Interviewer: The target is the crossover junction endodeoxyribonuclease RuvC from Chloroflexota.

Its sequence is: MATGQAHTDALIVLGIDPGIAITGYGIVRVQGRDHTSLGFGAIRAPERLSRGERLLTIYRGLLQVIREWRPHEVAVEDFYAGHVRAAVAIGEARAMALLAAAQAELPVSLYKPLEVKQFVTSYGQGSKEQVQEMVRVLLELAEPPQPADAADALAVALCHCFRRASTPGRPGLSLTKGRGVRP

The starting minibinder is: HAEFAFFLVAVARRAAAARRLTPRQRARFDRLAGPDAEHYIETLDAAGLRRYIRELKSLLWSIRFGDPQ

Computed backbone of the complex, before any changes:
């Protein structure tokens, strides 16, 4: 029986897939071996807005997500584009995610796209449809998550859930006792 | 690493209960996610565990997208 410390028995992870036009987010709760999606979606920053207004939209949207879901940890995809203009835009969107997490005093972990795809699929070259379908399978959702950016964000969150447990020397958040389902 | 394997086995068991598997998928499921799977996982070294996880992911992929043929 929980002693009124239920939040210490479950972990809520916010995954973020940054993008200047569309920033995906996904919320995963871990309790024992159970991993469930609490919610997911995207923050859209219309092209008609100035660059500063687009960044503010992303920042405020992520703060709202954090207030709604009260995550304990944030995981962000660390994508690098080959073209300078695309790299700057992704970097700016990622900075808004880092800033929102810092404002909320939440720890952040960064994950490379190949690392996330290799975790979720059998191959590091999985398509966005393959990621959506595998996220659906792993989180046992009735439908593939939409938009694809939200599925990517859920994949980042899942990757974090299992990578964080492997980091040596990190003071442990006790997630829950294993509940073993005996066959 | 073992916790991820346990997670994949649980997902595979639920997927197999919810879907009709082909004979090949069924055979792979029985080998990878049978009743002794968790016990077996605990006996594996790191390399064995990595291989086992790859096979479990491949099985889940097969259940969703079909076998490569």
């Amino acid at each position: 029986m929980a002693t009124g410390q239920a939040h210490t028995d479950a972990l809520i992870v916010l995954g973020i897939d940054p993008g200047i036009a569309i920033t995906g987010y996904g919320i995963v709760r871990v309790q024992g071996r159970d991993h469930t999606s609490l919610g997911f979606g995207a923050i859209r920053a219309p092209e008609r807005l100035s660059r500063g207004e687009r960044l503010l939209t992303i920042y405020r949207g992520l703060l709202q997500v954090i207030r709604e879901w009260r995550p304990h940890e944030v995981a962000v995809e660390d994508f690098y584009a080959g073209h300078v203009r695309a790299a700057v835009a992704i970097g700016e969107a990622r900075a808004m995610a880092l800033l929102a997490a810092a404002q909320a005093e939440l720890p952040v972990s960064l994950y490379k796209p190949l690392e996330v795809k290799q975790f979720v699929t059998s191959y590091g070259q999985g398509s966005k449809e393959q990621v959506q379908e595998m996220v659906r399978v792993l989180l046992e959702l009735a439908e593939p998550p939409q938009p694809a950016d939200a599925a990517d964000a859920l994949a980042v969150a899942l990757c974090h859930c299992f990578r964080r447990a492997s980091t040596p020397g990190r003071p442990g958040l006790s997630l829950t006792k294993g509940r073993g389902v005996r066959p | 690493h073992a916790e991820f394997a346990f997670f994949l086995v649980a997902v595979a068991r639920r997927a197999a209960a919810a879907r009709r598997l082909t004979p090949r998928q069924r055979a792979r499921f029985d080998r990878l996610a049978g009743p002794d799977a968790e016990h077996y996982i605990e006996t594996l070294d790191a390399a064995g565990l990595r291989r086992y996880i790859r096979e479990l992911k491949s099985l889940l992929w097969s259940i969703r997208f079909g076998d490569p043929q």

Designer: All structures and binding outcomes here are computed predictions, with no measured affinities behind them.

Interviewer: The starting binder is our baseline. What does F to N at position 4 do?

Designer: The predicted effect is negative. The binder's F4 rests against the target's F119 and F162, whereas the asparagine variant has no reliable placement. A small amide may cover those aromatic rings less well. We keep F4.

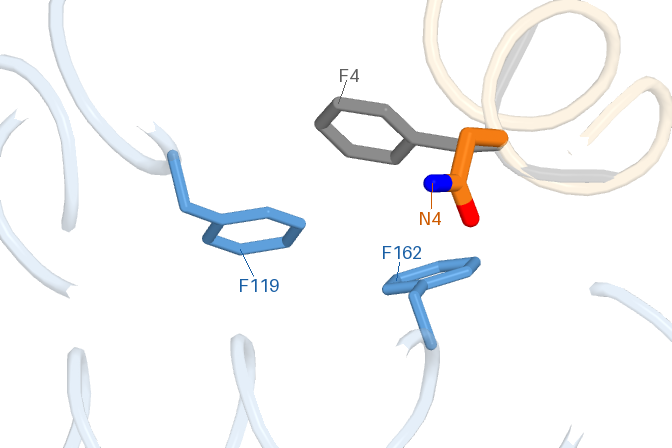
F to N at position 4, overlaid on the baseline pose, with the old side chain gray, the new one orange and target F119 and F162 blue. In every panel, a dashed line is a polar contact in that particular model; a bond that most other predictions lack is treated as absent in the text.

Interviewer: What about F to M at position 7 with R to H at position 14?

Designer: That scores below the baseline. In the binder's first helix, F7 meets target H35, L138 and F162, and R14 forms a salt bridge with target E140. The variant's placement is uncertain, and losing either the ring or the charge pair could be responsible.

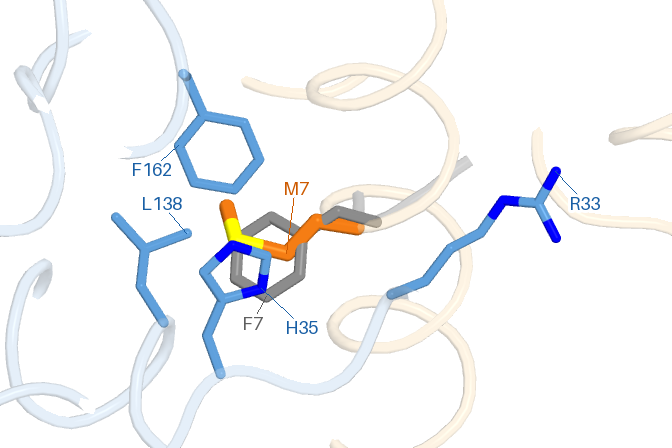
F to M at position 7, with target R33, H35, L138 and F162.

Interviewer: And R to I at position 13?

Designer: Predicted binding is essentially unchanged. Neither side chain keeps a consistent contact with the target, which may explain the indifference. The baseline retains R13.

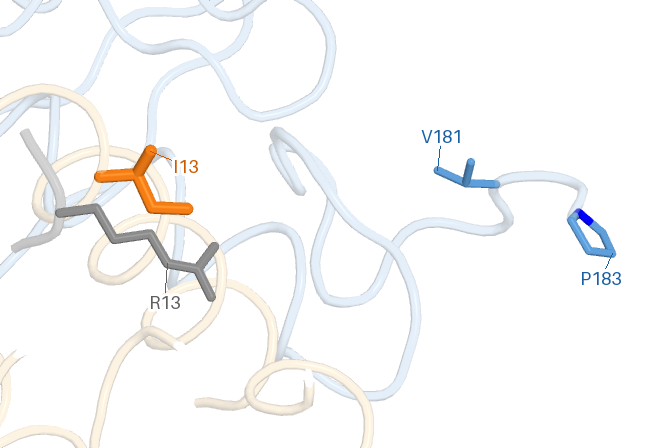
R to I at position 13, with target V181 and P183.

Interviewer: The next step pairs E to Y at position 38 with L to K at position 60.

Designer: The modelled interaction gets weaker. Binder E38 has no lasting target contact, while L60 grazes target V137 and L138. A charge beside those hydrophobic residues could be costly, but the new contacts are unclear and neither substitution is tested alone.

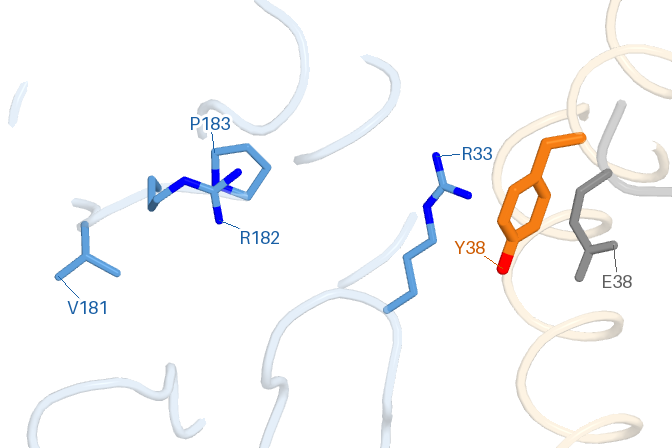
E to Y at position 38, with target R33, V181, R182 and P183.

Interviewer: How do V to W at position 11 and S to Y at position 58 fare?

Designer: The pair is inferior by the score. Binder V11 lightly contacts target V137 and L138, and binder S58 just reaches target S122. Large rings may crowd these spots, though the variant cannot be positioned well enough to tell.

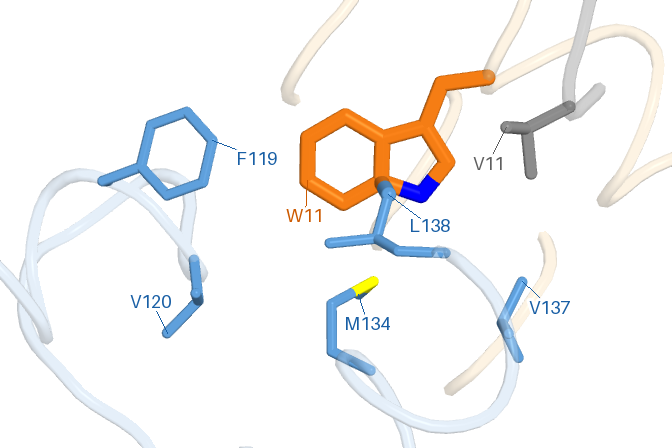
V to W at position 11, with target F119, V120, M134, V137 and L138.

Interviewer: Suppose we take F to W at both positions 4 and 7.

Designer: That scores about level with the baseline, which stays. The binder shifts. Its W4 keeps target F119 and F162 and adds C161, including a hydrogen bond to that residue's backbone. Its W7 keeps target H35 and L138 but loses F162. Larger aromatics seem tolerated, with no net gain.

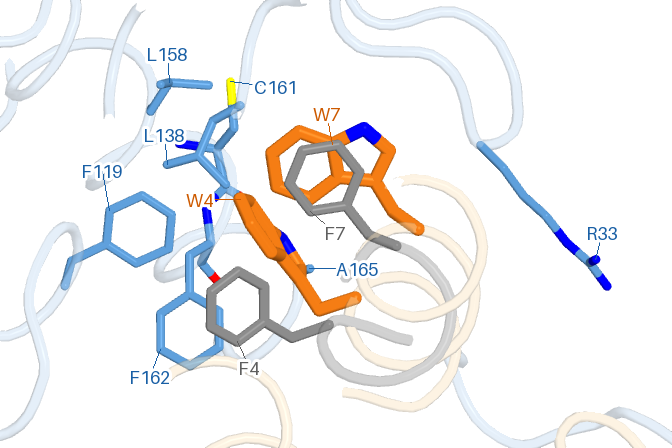
F to W at positions 4 and 7, with target R33, F119, L138, L158, C161, F162 and A165.

Interviewer: And F to L at position 4 with F to I at position 7?

Designer: This variant is predicted to bind more weakly. Both rings that meet the target around F162 are gone, and no dependable arrangement emerges. Since leucine and isoleucine are also hydrophobic, size or shape probably matters at one or both positions.

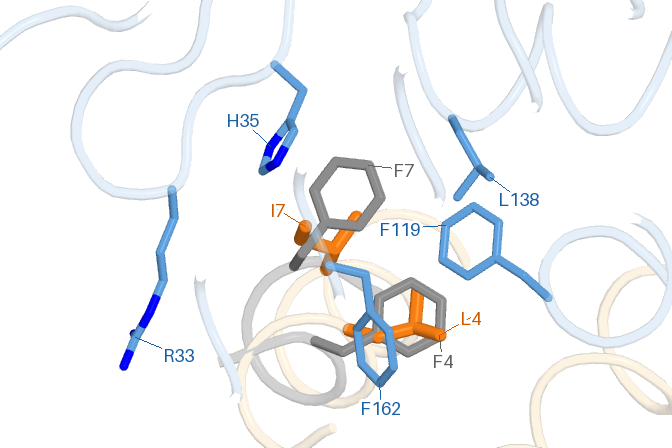
F to L at position 4 and F to I at position 7, with target R33, H35, F119, L138 and F162.

Interviewer: What comes of H to M at position 1 with F to P at position 4?

Designer: It scores below the baseline. Binder H1 only brushes target S166, so I suspect the proline, which removes the ring against target F119 and F162 and may disturb the first helix. The new contacts are unresolved.

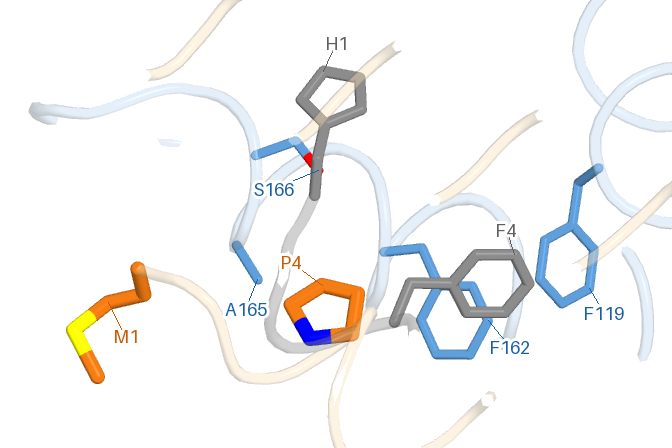
H to M at position 1 and F to P at position 4, with target F119, F162, A165 and S166.

Interviewer: Now F to E at position 4 with F to V at position 65.

Designer: The predicted effect is positive, and both substitutions enter the baseline. Binder E4 still lies against target F119 and F162, so that contact does not require a ring. In the fourth helix, F65 leans on target E133, whereas V65 only skims target E133, R136 and V137. Binder K57 also loses its hydrogen bond to the backbone of target Q118. These contacts don't explain the gain, and neither substitution can take the credit alone.

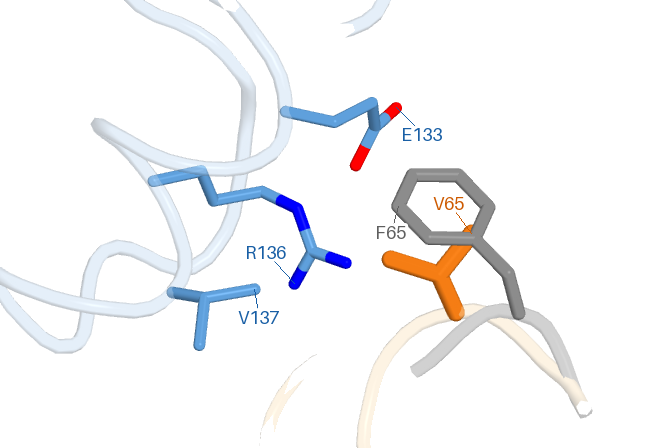
F to V at position 65, with the old binder overlaid on the new pose beside target E133, R136 and V137.

Interviewer: From there, what about F to H at position 6 with W to P at position 61?

Designer: The modelled interaction gets much weaker. Binder F6 sits against target R33, and binder W61 against target Q130, E133 and M134. The variant has no trustworthy placement. Proline removes a large ring and a backbone hydrogen bond donor within the fourth helix, making it the likelier cause.

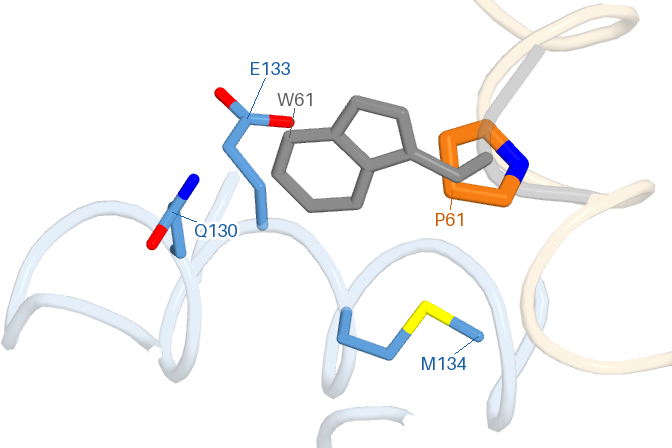
W to P at position 61, overlaid on the baseline pose with target Q130, E133 and M134.

Interviewer: And F to R at position 6 with W to N at position 61?

Designer: That falls far below the baseline by the score. The new contacts are uncertain, but asparagine cannot match tryptophan's broad surface, and arginine could repel target R33. Both steps suggest that binder W61 matters, although neither isolates it.

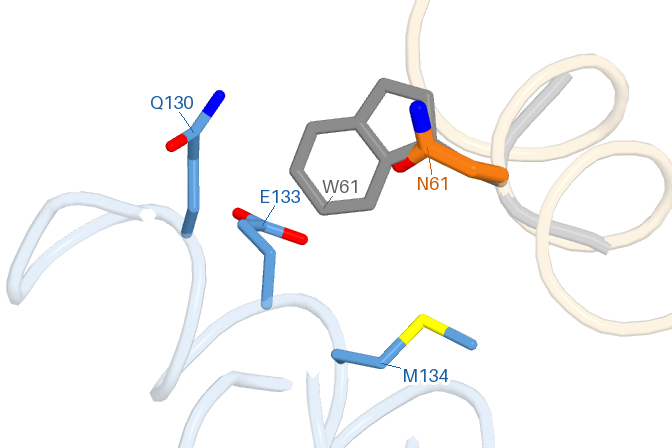
W to N at position 61, overlaid on the baseline pose with target Q130, E133 and M134.

Interviewer: Next is F to Q at position 7 with A to N at position 46.

Designer: The predicted effect is strongly negative. Binder A46 makes no regular target contact, which points toward the loss of F7 against target H35, L138 and F162. A polar amide probably suits that largely hydrophobic patch poorly, though where it would sit is unclear.

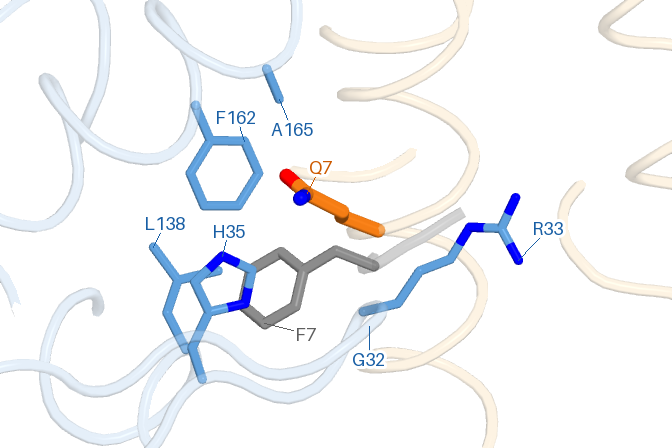
F to Q at position 7, with target G32, R33, H35, L138, F162 and A165.

Interviewer: How about A to D at position 2 with F to W at position 6?

Designer: This pair is inferior by the score. Binder A2 has no stable partner on the target, while F6 meets target R33. Tryptophan might fit there less well, but without a credible placement the contacts cannot settle the cause.

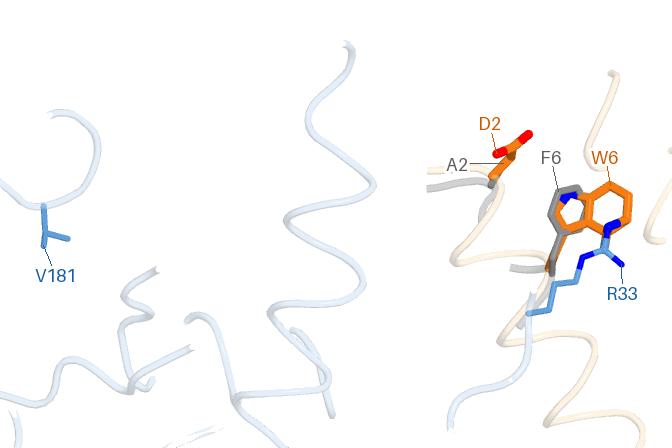
A to D at position 2 and F to W at position 6, with target R33 and V181.

Interviewer: What does L to D at position 44 do?

Designer: The variant is predicted to bind more weakly. This binder loop position has no persistent target contact before or after, so the interface offers no explanation. The leucine may help support the binder's own fold.

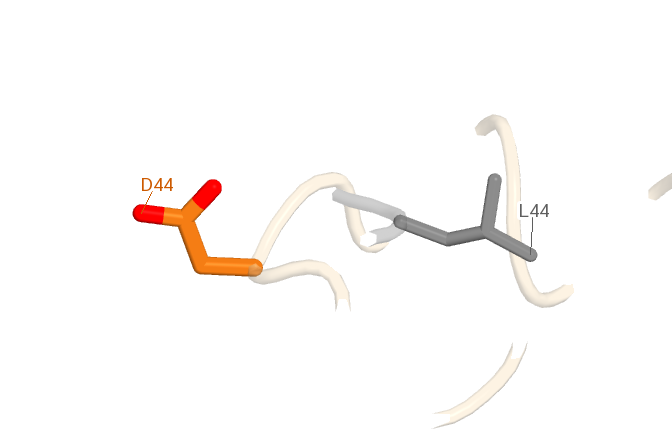
L to D at position 44, with the old binder overlaid on the new pose and no target residue near enough to draw.

Interviewer: Take E to R at position 3 with E to K at position 4.

Designer: It scores far below the baseline. Binder E3 forms a salt bridge with target R33, and binder E4 contacts target F119 and F162. Reversing both charges leaves the placement in doubt. Turning attraction to R33 into repulsion is a plausible cause, though the lysine may contribute.

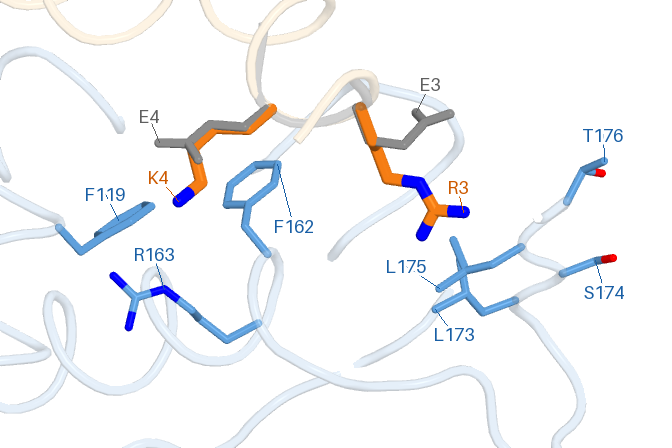
E to R at position 3 and E to K at position 4, overlaid on the baseline pose with target residues including F119, F162 and R163.

Interviewer: And F to R at position 7, by itself?

Designer: The modelled interaction gets much weaker. The ring against target H35, L138 and F162 gives way to a flexible, charged side chain, and no convincing fit remains. This step isolates position 7 and supports the inference that the patch favors an uncharged aromatic.

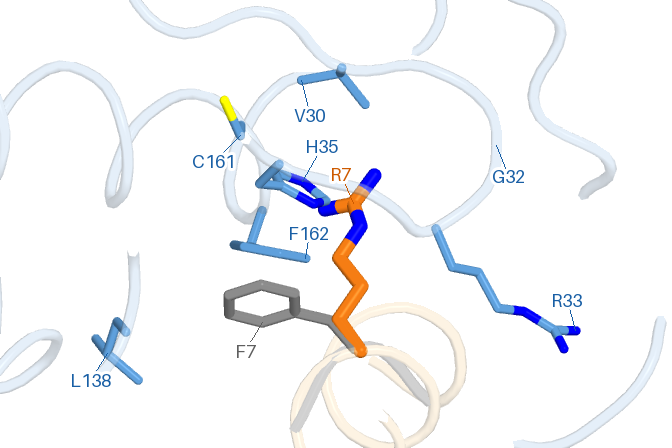
F to R at position 7, overlaid on the baseline pose with target residues including R33, H35, L138 and F162.

Interviewer: What happens with R to V at position 64?

Designer: It is predicted to bind much more tightly and becomes the baseline. Binder R64 contacts target V137 and makes backbone-mediated hydrogen bonds with target R136 and L141, but its positive charge sits close to that of R136. V64 instead nestles against target E133, M134 and V137. Relief of repulsion and a compact hydrophobic fit probably both help.

The binder also shifts. Its V11 settles against target L138, its R19 forms a salt bridge with target E133, and its K57 regains the hydrogen bond to target Q118. In exchange, K57 loses a bond to the backbone of target F119, and binder L60 and W61 give up packing against target V137 and E133, respectively.

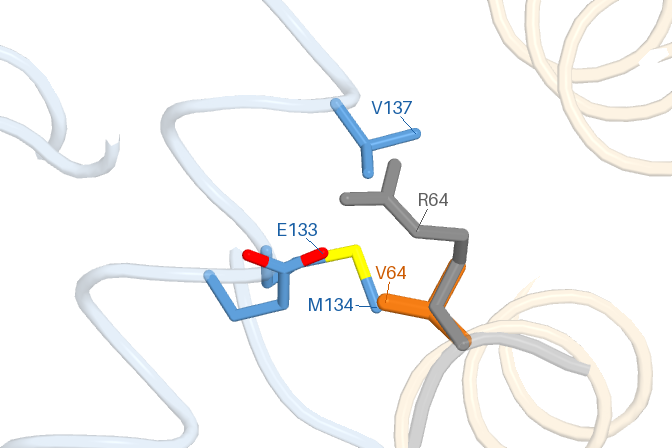
R to V at position 64, with the old binder overlaid on the new pose beside target E133, M134 and V137.

Interviewer: On that baseline, what about F to H at position 6?

Designer: The predicted effect is about neutral, so F6 stays. Histidine preserves the contact with target R33 and adds a hydrogen bond to it, while binder K57 loses its bond to target Q118. This tolerance hints that proline drives the loss when this histidine is paired with P61, although the baselines differ.

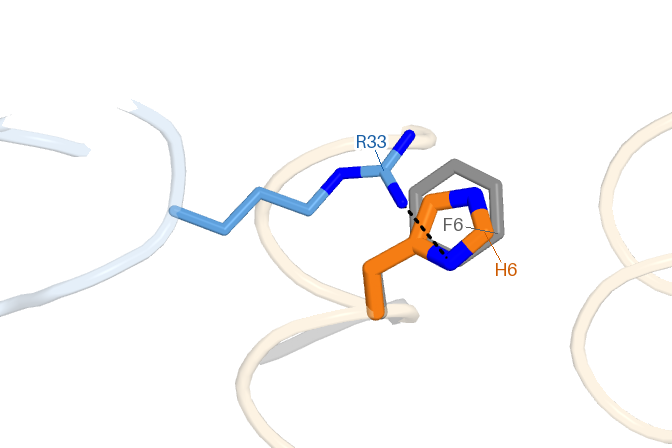
F to H at position 6, with target R33.

Interviewer: Which design ranks highest overall?

Designer: The one carrying F to E at position 4, R to V at position 64 and F to V at position 65. It is far superior to the start by the score, and its interface is predicted with confidence.

Its sequence is: HAEEAFFLVAVARRAAAARRLTPRQRARFDRLAGPDAEHYIETLDAAGLRRYIRELKSLLWSIVVGDPQ

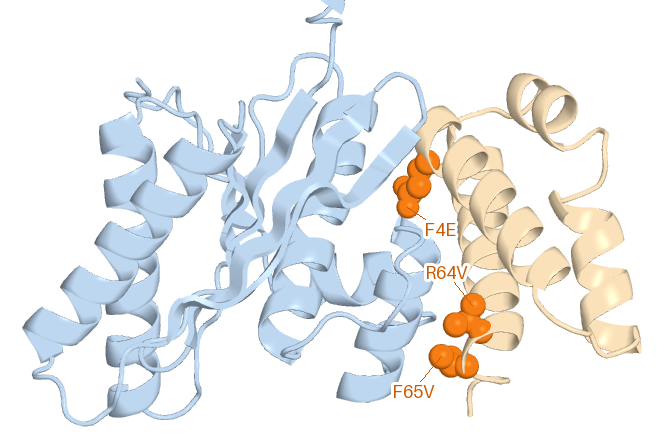
The final complex, with the target pale blue, the binder pale orange and side chains that differ from the start as orange spheres.

Interviewer: So what does this target want from a binder?

Designer: The predictions favor two helices with hydrophobic contacts flanked by complementary charges. On the binder's first helix, they favor an aromatic at position 7 against target H35, L138 and F162, with a compact V11 beside L138. Position 4 covers target F119 and F162, which phenylalanine, tryptophan or glutamate can do in the combinations seen. Position 6 accepts phenylalanine or histidine against target R33. Binder E3, R14 and the loop residue R19 pair with target R33, E140 and E133, respectively.

On the fourth helix, the favored design has a broad W61 against target T121, S122, G126, Q130 and M134, and a hydrophobic L60 against M134. Its K57 reaches the backbone of target Q118, and its V65 meets target Q130. The clearest predicted gain comes from a small hydrophobic residue at position 64, against target E133, M134 and V137.

The predictions argue against arginine at binder position 64, polar or charged residues at 7, and aspartate at 44. With less certainty, because those substitutions come in pairs, they also discourage positive charges at 3, 4 and 60, and proline or asparagine at 61.